Researcher: The target is a DUF596 domain-containing protein: MVTDAEYKMVVEHAKTQALDGLWAYIAPEMLPSKRVISEDFSFKERKRLFFWFLEKLLTEGKLRLAKHGKFLEGTINEQLQSFYSVFPKTEEELIEQFWFFDEACPGGAVWVLEDGSLEWT

The starting binder is a nanobody, numbered sequentially along its chain: EVQLVESGGGLVQPGGSLRLSCAASGFTFSDYIMSWVRQAPGKGLEWIGRIDSDGDTNYNPSLKSLVTISRDNSKNTLYLQMNSLRAEDTATYYCARLGNGTIKEKVIWGQGTTVTVSS

The predicted pose of the binder on its target:
Amino acid sequence: MVTDAEYKMVVEHAKTQALDGLWAYIAPEMLPSKRVISEDFSFKERKRLFFWFLEKLLTEGKLRLAKHGKFLEGTINEQLQSFYSVFPKTEEELIEQFWFFDEACPGGAVWVLEDGSLEWT
Amino acid sequence: EVQLVESGGGLVQPGGSLRLSCAASGFTFSDYIMSWVRQAPGKGLEWIGRIDSDGDTNYNPSLKSLVTISRDNSKNTLYLQMNSLRAEDTATYYCARLGNGTIKEKVIWGQGTTVTVSS
Repeated sequence: MVTDAEYKMVVEHAKTQALDGLWAYIAPEMLPSKRVISEDFSFKERKRLFFWFLEKLLTEGKLRLAKHGKFLEGTINEQLQSFYSVFPKTEEELIEQFWFFDEACPGGAVWVLEDGSLEWT
Repeated sequence: EVQLVESGGGLVQPGGSLRLSCAASGFTFSDYIMSWVRQAPGKGLEWIGRIDSDGDTNYNPSLKSLVTISRDNSKNTLYLQMNSLRAEDTATYYCARLGNGTIKEKVIWGQGTTVTVSS
């Protein structure tokens, strides 16, 4: 897990960005509690945290997922499984985070702002 | 035909500054997210950051204090400003065109420009 302060910091920087922004800010520079424990922030750890953040944001209603102009169907758990099943297994396969813009990625971020408006990425 | 052509690379002294350009053609530049990536000799690709169509930026946190990405939509040109350059910044620098996060499009790459930081 991360601290409440770390959660807020990552989310504040990732808000209104595509999902590659969330991935980018899940990094040792933004997560001091993880920096002390691991000198090499592994791809596996980053992926685990990415899915944790994604689930939290979806559950809190701060984020929805959409592709080609349509919101993804199914429960939050079903949507998370669709991502997990196709998520790259190595950092090289993520292609510098460009995978988040590729057709292989099941969806993209639609941020739900405090006033209820949507920011499509 | 969609094309991205990087320029501005070369030899620079440690501590120096350099601005790279990426000239875009064949598409409506102002509609796309643009990105910079670099590859040091013998190393993998490293994401530098991106700039959205409205000018909002997102950077690799490890590089954020060292780089600035900007765009001039009237000139169809993407820029990368690098300051306080170090030997580890020696790399080939590529620009890329990205689609939207929710609309997905094929990523288009430039051919790269080489920056060498050496005393």

Modeller: All structures and binding effects here are predictions, not experimental findings.

Researcher: Binder N100, in CDR3, only grazes target F101 and T121. What's the verdict on N100->K?

Modeller: Favourable: predicted binding improves greatly, and this becomes the running best. The lysine rests against target T121. In the binder's framework, V37 gains target I95 and L45 gains target E92, while binder I33 and W47 lose contacts. The benefit may come partly from this wider resettling.

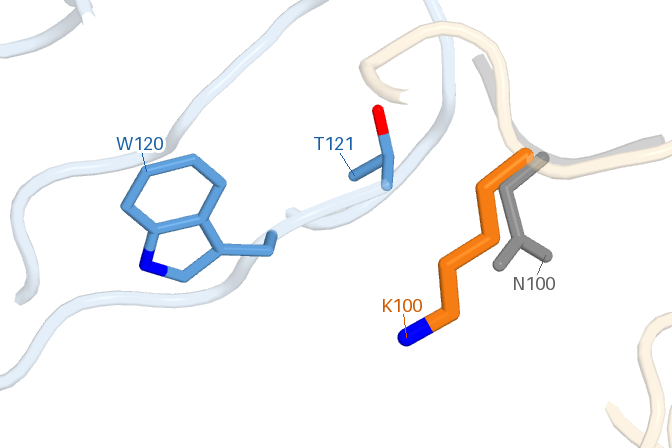
N100->K near target W120 and T121, with the old side chain gray, the new one orange and target residues blue. In every panel, a dashed line is a polar contact in that particular model; the text goes by what most predictions agree on, which may be fewer bonds.

Researcher: Binder K104 lies among target K67, H68, F101, D102, E103 and C105, hydrogen-bonding to the target backbone at F100 and G107. Does K104->N strengthen the binder's hold?

Modeller: No, predicted binding gets much weaker. Asparagine bonds to the backbone of target F101 and D102 but touches less of the site. Lysine's reach, and its positive charge beside acidic residues, probably both matter.

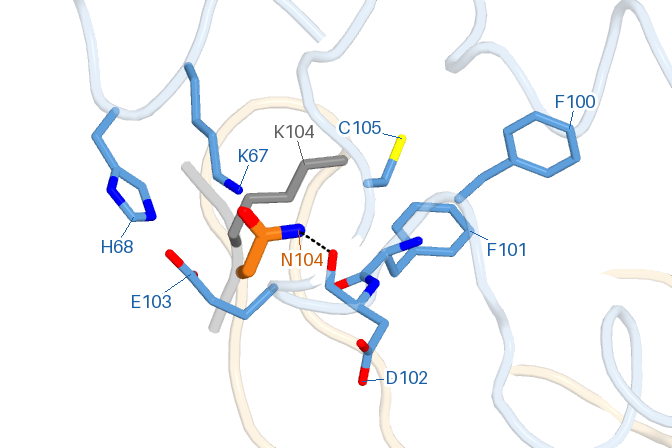
K104->N with target K67, F101, D102 and E103.

Researcher: Binder G101 makes a backbone hydrogen bond with target T121. Evaluate the effect of G101->I on affinity.

Modeller: Predicted affinity decreases sharply. The binder shifts, with isoleucine meeting target K67 and bonding through its backbone to target H68 instead, and binder L45 loses target E92. The loop may need glycine's small size or flexibility.

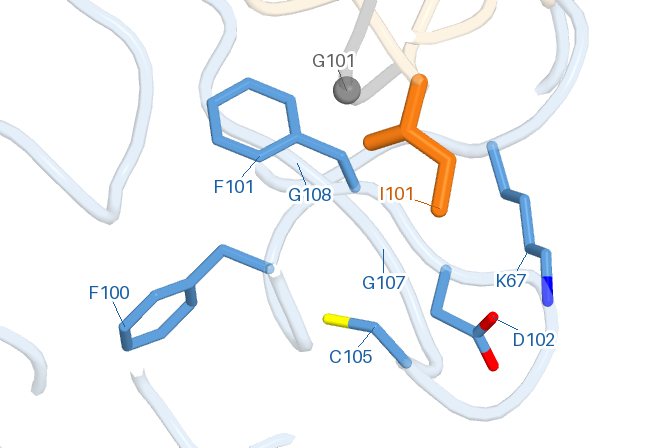
G101->I with target K67, F100, F101 and G108.

Researcher: In the binder's CDR2, S53 and D56 make no lasting contact, while N58 touches target Q17 and hydrogen-bonds to target Y25. What's the verdict on S53->T + D56->G + N58->Q?

Modeller: Favourable: modelled binding improves, and all three replacements join the running best. Glutamine keeps the old contacts and adds a hydrogen bond to target H13's backbone, while binder I33 regains target F101. Glutamine's extra length plausibly helps, but this trial doesn't isolate it.

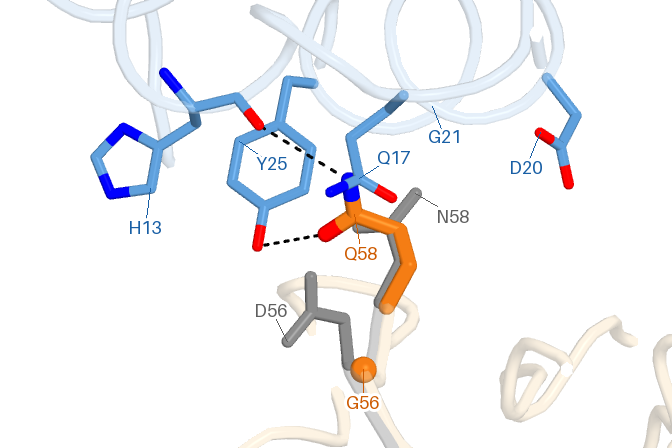
N58->Q and D56->G with target H13, Q17 and Y25.

Researcher: Binder K100 rests on target T121, binder I103 brushes target H68 and G69, and binder K104 sits beside target D102. Does K100->N + I103->P + K104->G strengthen binding?

Modeller: No, it is predicted to be far weaker, and no reliable binding arrangement emerges. Losing both lysines is a likely cause, given the earlier single replacements, and proline could also distort the loop.

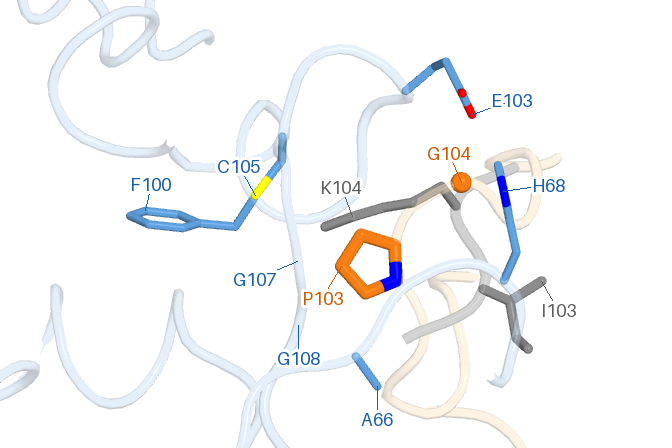
K104->G and I103->P with target H68, F100, E103 and G107.

Researcher: Binder R50 forms a salt bridge with target D20 and a hydrogen bond with target Q17. Binder L98 lies against target F98 and F101, and binder I103 skims target H68. Evaluate R50->N + L98->R + I103->F.

Modeller: Computed affinity falls steeply. Asparagine scarcely reaches target Q17 and D20. The new arginine takes up a salt bridge to D20, and phenylalanine settles on target H68 and G69, but binder I33, S35 and V37 lose contacts. Moving the charge next to the target's aromatic rings may be a poor exchange.

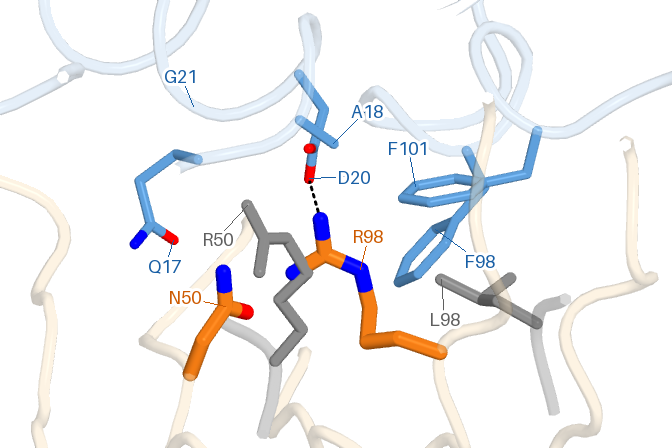
R50->N and L98->R with target Q17, D20, F98 and F101.

Researcher: Binder D52 grazes target Q17, binder A96 touches target F98, and binder L98 spans target F98 and F101. What's the verdict on D52->N + A96->V + L98->V?

Modeller: Unfavourable, with much weaker predicted binding. Asparagine has no stable partner. Both valines touch target F98, but binder positions 98 and 33 lose target F101. Poorer coverage of that ring may contribute, though the replacements can't be separated.

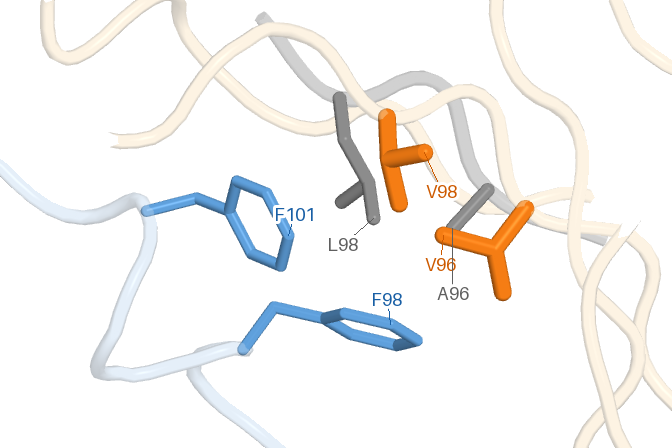
L98->V and A96->V with target F98 and F101.

Researcher: Binder T102 nestles against target A66, G108 and W120, with backbone bonds to target H68, G69 and T121. Binder K100 and V107 touch target T121 and F98, respectively. Does K100->S + T102->L + V107->Y tighten the hold?

Modeller: No, expected binding is far weaker, and the binder's placement is too uncertain to assign contacts. Leucine may not fit threonine's snug, partly polar site, but either other replacement could be responsible.

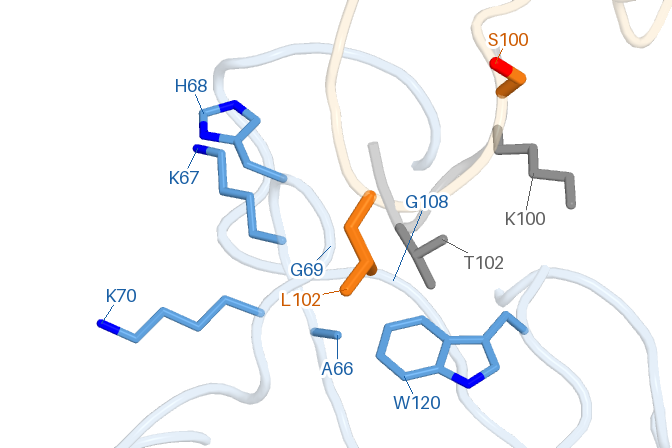
T102->L and K100->S, overlaid on the running best's pose, with target A66, H68 and W120.

Researcher: Binder S35 touches target F98, binder R50 pairs with target D20, and binder Q58 bonds to target H13 and Y25. Evaluate S35->M + R50->D + Q58->N.

Modeller: Predicted affinity drops greatly, with no dependable structure for the complex. Aspartate would put a negative charge near target D20, so repulsion is one plausible contributor.

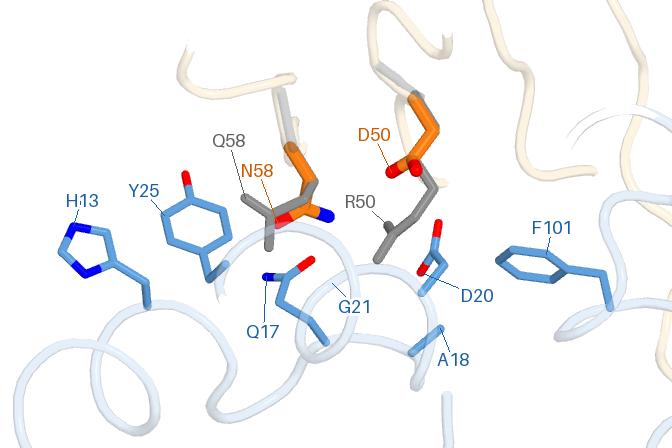
Q58->N and R50->D, overlaid on the running best's pose, with target H13, Q17, D20 and Y25.

Researcher: Binder G99 has only glancing contact with target F101. What's the verdict on G99->Y?

Modeller: Neutral. Predicted binding is about unchanged, so the running best stays. Tyrosine also just grazes target F101, binder I33 loses that ring, and binder K104 trades a bond to target G107 for one to D102. The added bulk seems to find little to grip.

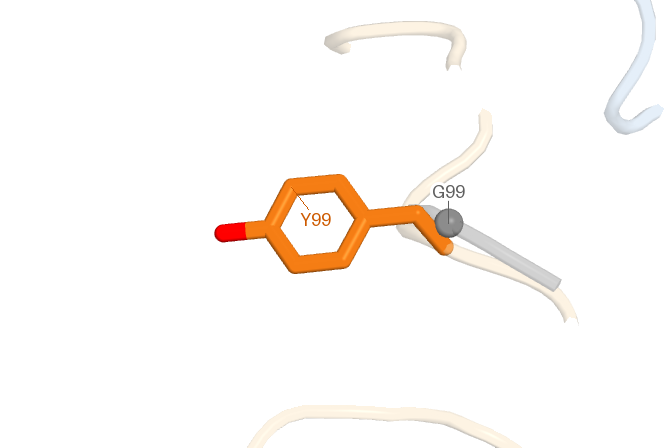
G99->Y, with no target residue near enough to draw.

Researcher: Binder G99 and E105 both skim target F101, while binder T102 sits among target A66, G108 and W120. Does G99->S + T102->F + E105->F strengthen binding?

Modeller: No, modelled binding gets much weaker, and the binder can't be placed with confidence. Since position 99 tolerates tyrosine, suspicion falls more on the phenylalanines, especially a ring crowding threonine's site.

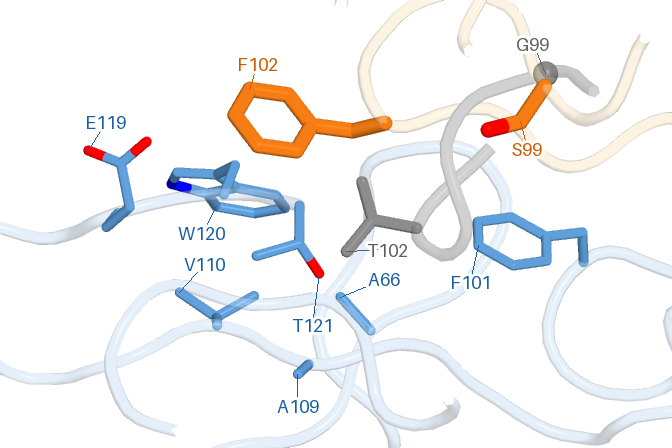
T102->F and G99->S, overlaid on the running best's pose, with target A66, F101, W120 and T121.

Researcher: Binder Q58 hydrogen-bonds to target H13 and Y25, binder I103 brushes target H68 and G69, and binder V107 touches target F98. Evaluate Q58->L + I103->L + V107->I.

Modeller: Predicted affinity decreases. Binder L58 lies against target D20, G21, A24 and Y25 without hydrogen bonds. Binder L103 remains peripheral, and binder I107 adds target F101. The new nonpolar contacts may not repay the lost hydrogen bonds, which include binder L45's to target E92.

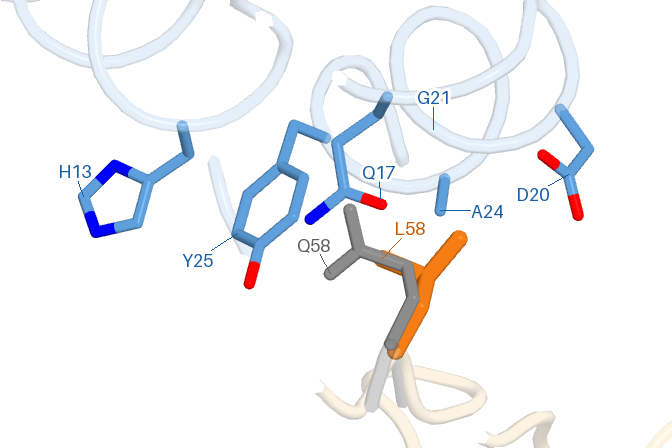
Q58->L with target H13, D20, G21, A24 and Y25.

Researcher: Binder R50 engages target Q17 and D20, binder L98 covers target F98 and F101, and binder G99 grazes the latter. What's the verdict on R50->W + L98->F + G99->V?

Modeller: Unfavourable, with far weaker computed binding and no trustworthy pose. Tryptophan can't form arginine's salt bridge, and the two new rings may also crowd the interface.

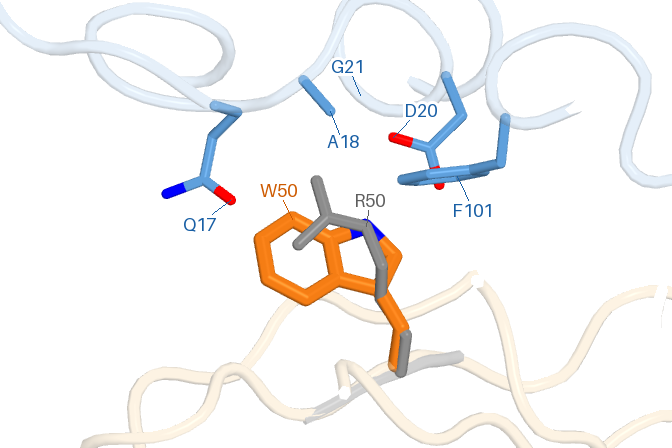
R50->W, overlaid on the running best's pose, with target Q17, D20 and F101.

Researcher: Binder R50 pairs with target D20, while binder K100 and G101 both meet target T121. Does R50->I + K100->L + G101->E improve the hold?

Modeller: No, predicted binding is much weaker, and the new contacts are uncertain. Removing two positive charges and adding a negative one probably suits this acidic surface poorly, and losing glycine may add to the cost.

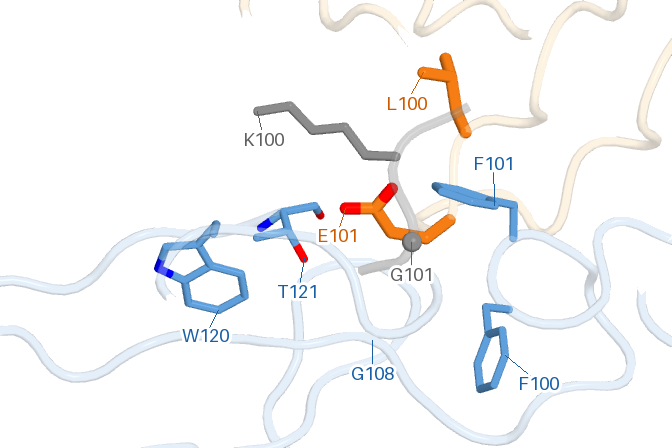
G101->E and K100->L, overlaid on the running best's pose, with target F101, W120 and T121.

Researcher: Binder Q58 bonds to target H13 and Y25, binder K100 touches target T121, and binder K104 bonds to target F100 and G107. Evaluate Q58->N + K100->N + K104->G.

Modeller: Expected affinity decreases greatly. Binder N58 engages only target Q17, binder N100 still touches target T121, and glycine leaves the lysine's site nearly empty. That vacancy likely hurts, although the other two replacements also undo changes carried forward earlier.

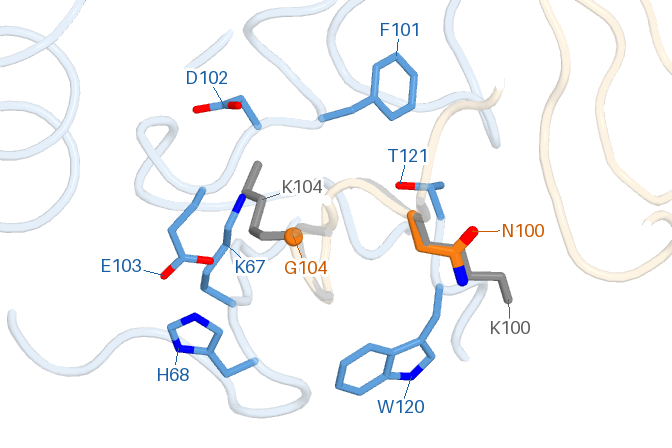
K104->G and K100->N with target K67, F101, E103 and T121.

Researcher: Binder G101 pairs with the backbone of target T121. What's the verdict on G101->K?

Modeller: Unfavourable: predicted binding is far weaker. Lysine forms a salt bridge with target E119 and touches target T121, but the backbone bond disappears. Binder K100 and T102 also lose their packing against target T121 and A66, respectively. As with isoleucine, a large side chain here appears to unseat the loop.

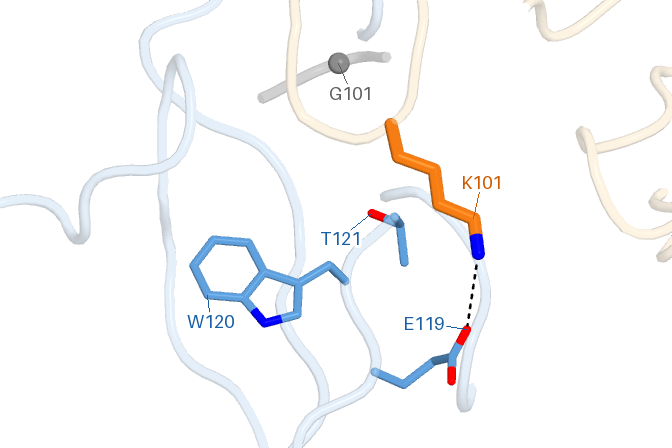
G101->K, with the earlier binder overlaid on the new pose, near target E119, W120 and T121.

Researcher: Binder R50 bonds to target Q17 and pairs with target D20. Does R50->I alone strengthen binding?

Modeller: No, modelled binding gets far weaker, with no convincing pose. This trial isolates the position and suggests that arginine's long, charged side chain is needed, consistent with the trials containing asparagine, aspartate or tryptophan there.

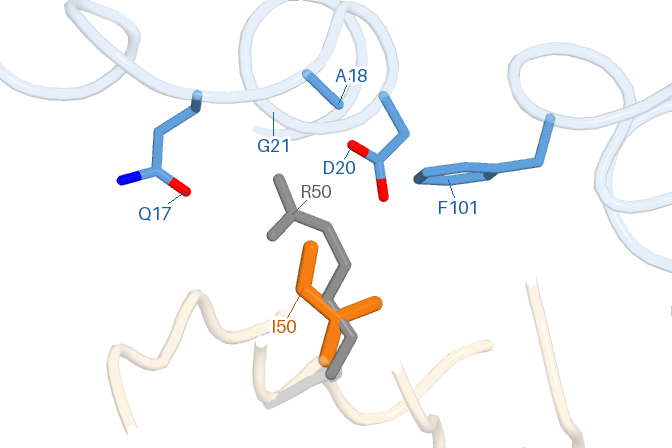
R50->I, overlaid on the running best's pose, with target Q17, D20 and F101.

Researcher: Which design is best overall?

Modeller: The one carrying S53->T + D56->G + N58->Q + N100->K. Its interface is confidently modelled, and its predicted binding is far better than the starting design's: EVQLVESGGGLVQPGGSLRLSCAASGFTFSDYIMSWVRQAPGKGLEWIGRIDTDGGTQYNPSLKSLVTISRDNSKNTLYLQMNSLRAEDTATYYCARLGKGTIKEKVIWGQGTTVTVSS

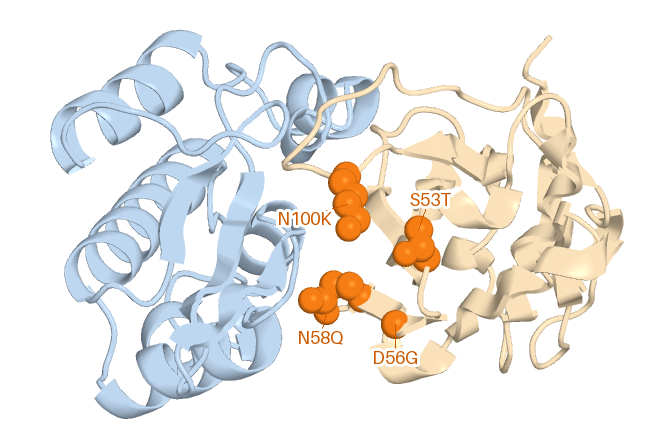
The whole final complex, with the target pale blue, the binder pale orange and side chains that differ from the start as orange spheres.

Researcher: What does this target want from a binder?

Modeller: The predictions favour long, positive side chains at three binder positions: R50 for target D20 and Q17, K104 for the site around target D102 and G107, and K100 beside target T121. They also favour glycine at binder 101 for backbone pairing. Single replacements support each of these.

Less certainly, they favour small, polar T102 against target A66 and W120, hydrogen-bonding Q58 for target H13 and Y25, and nonpolar L98 across target F98 and F101. Binder I33, S35, V37, A96, V107 and W109 help cover those rings, while binder L45 meets target E92, I95 and E96.

The predictions argue against shortening binder K104, removing binder R50's charge, or adding bulk at binder 101 and probably 102. Even a new salt bridge can accompany weaker predicted binding when these anchors are disturbed.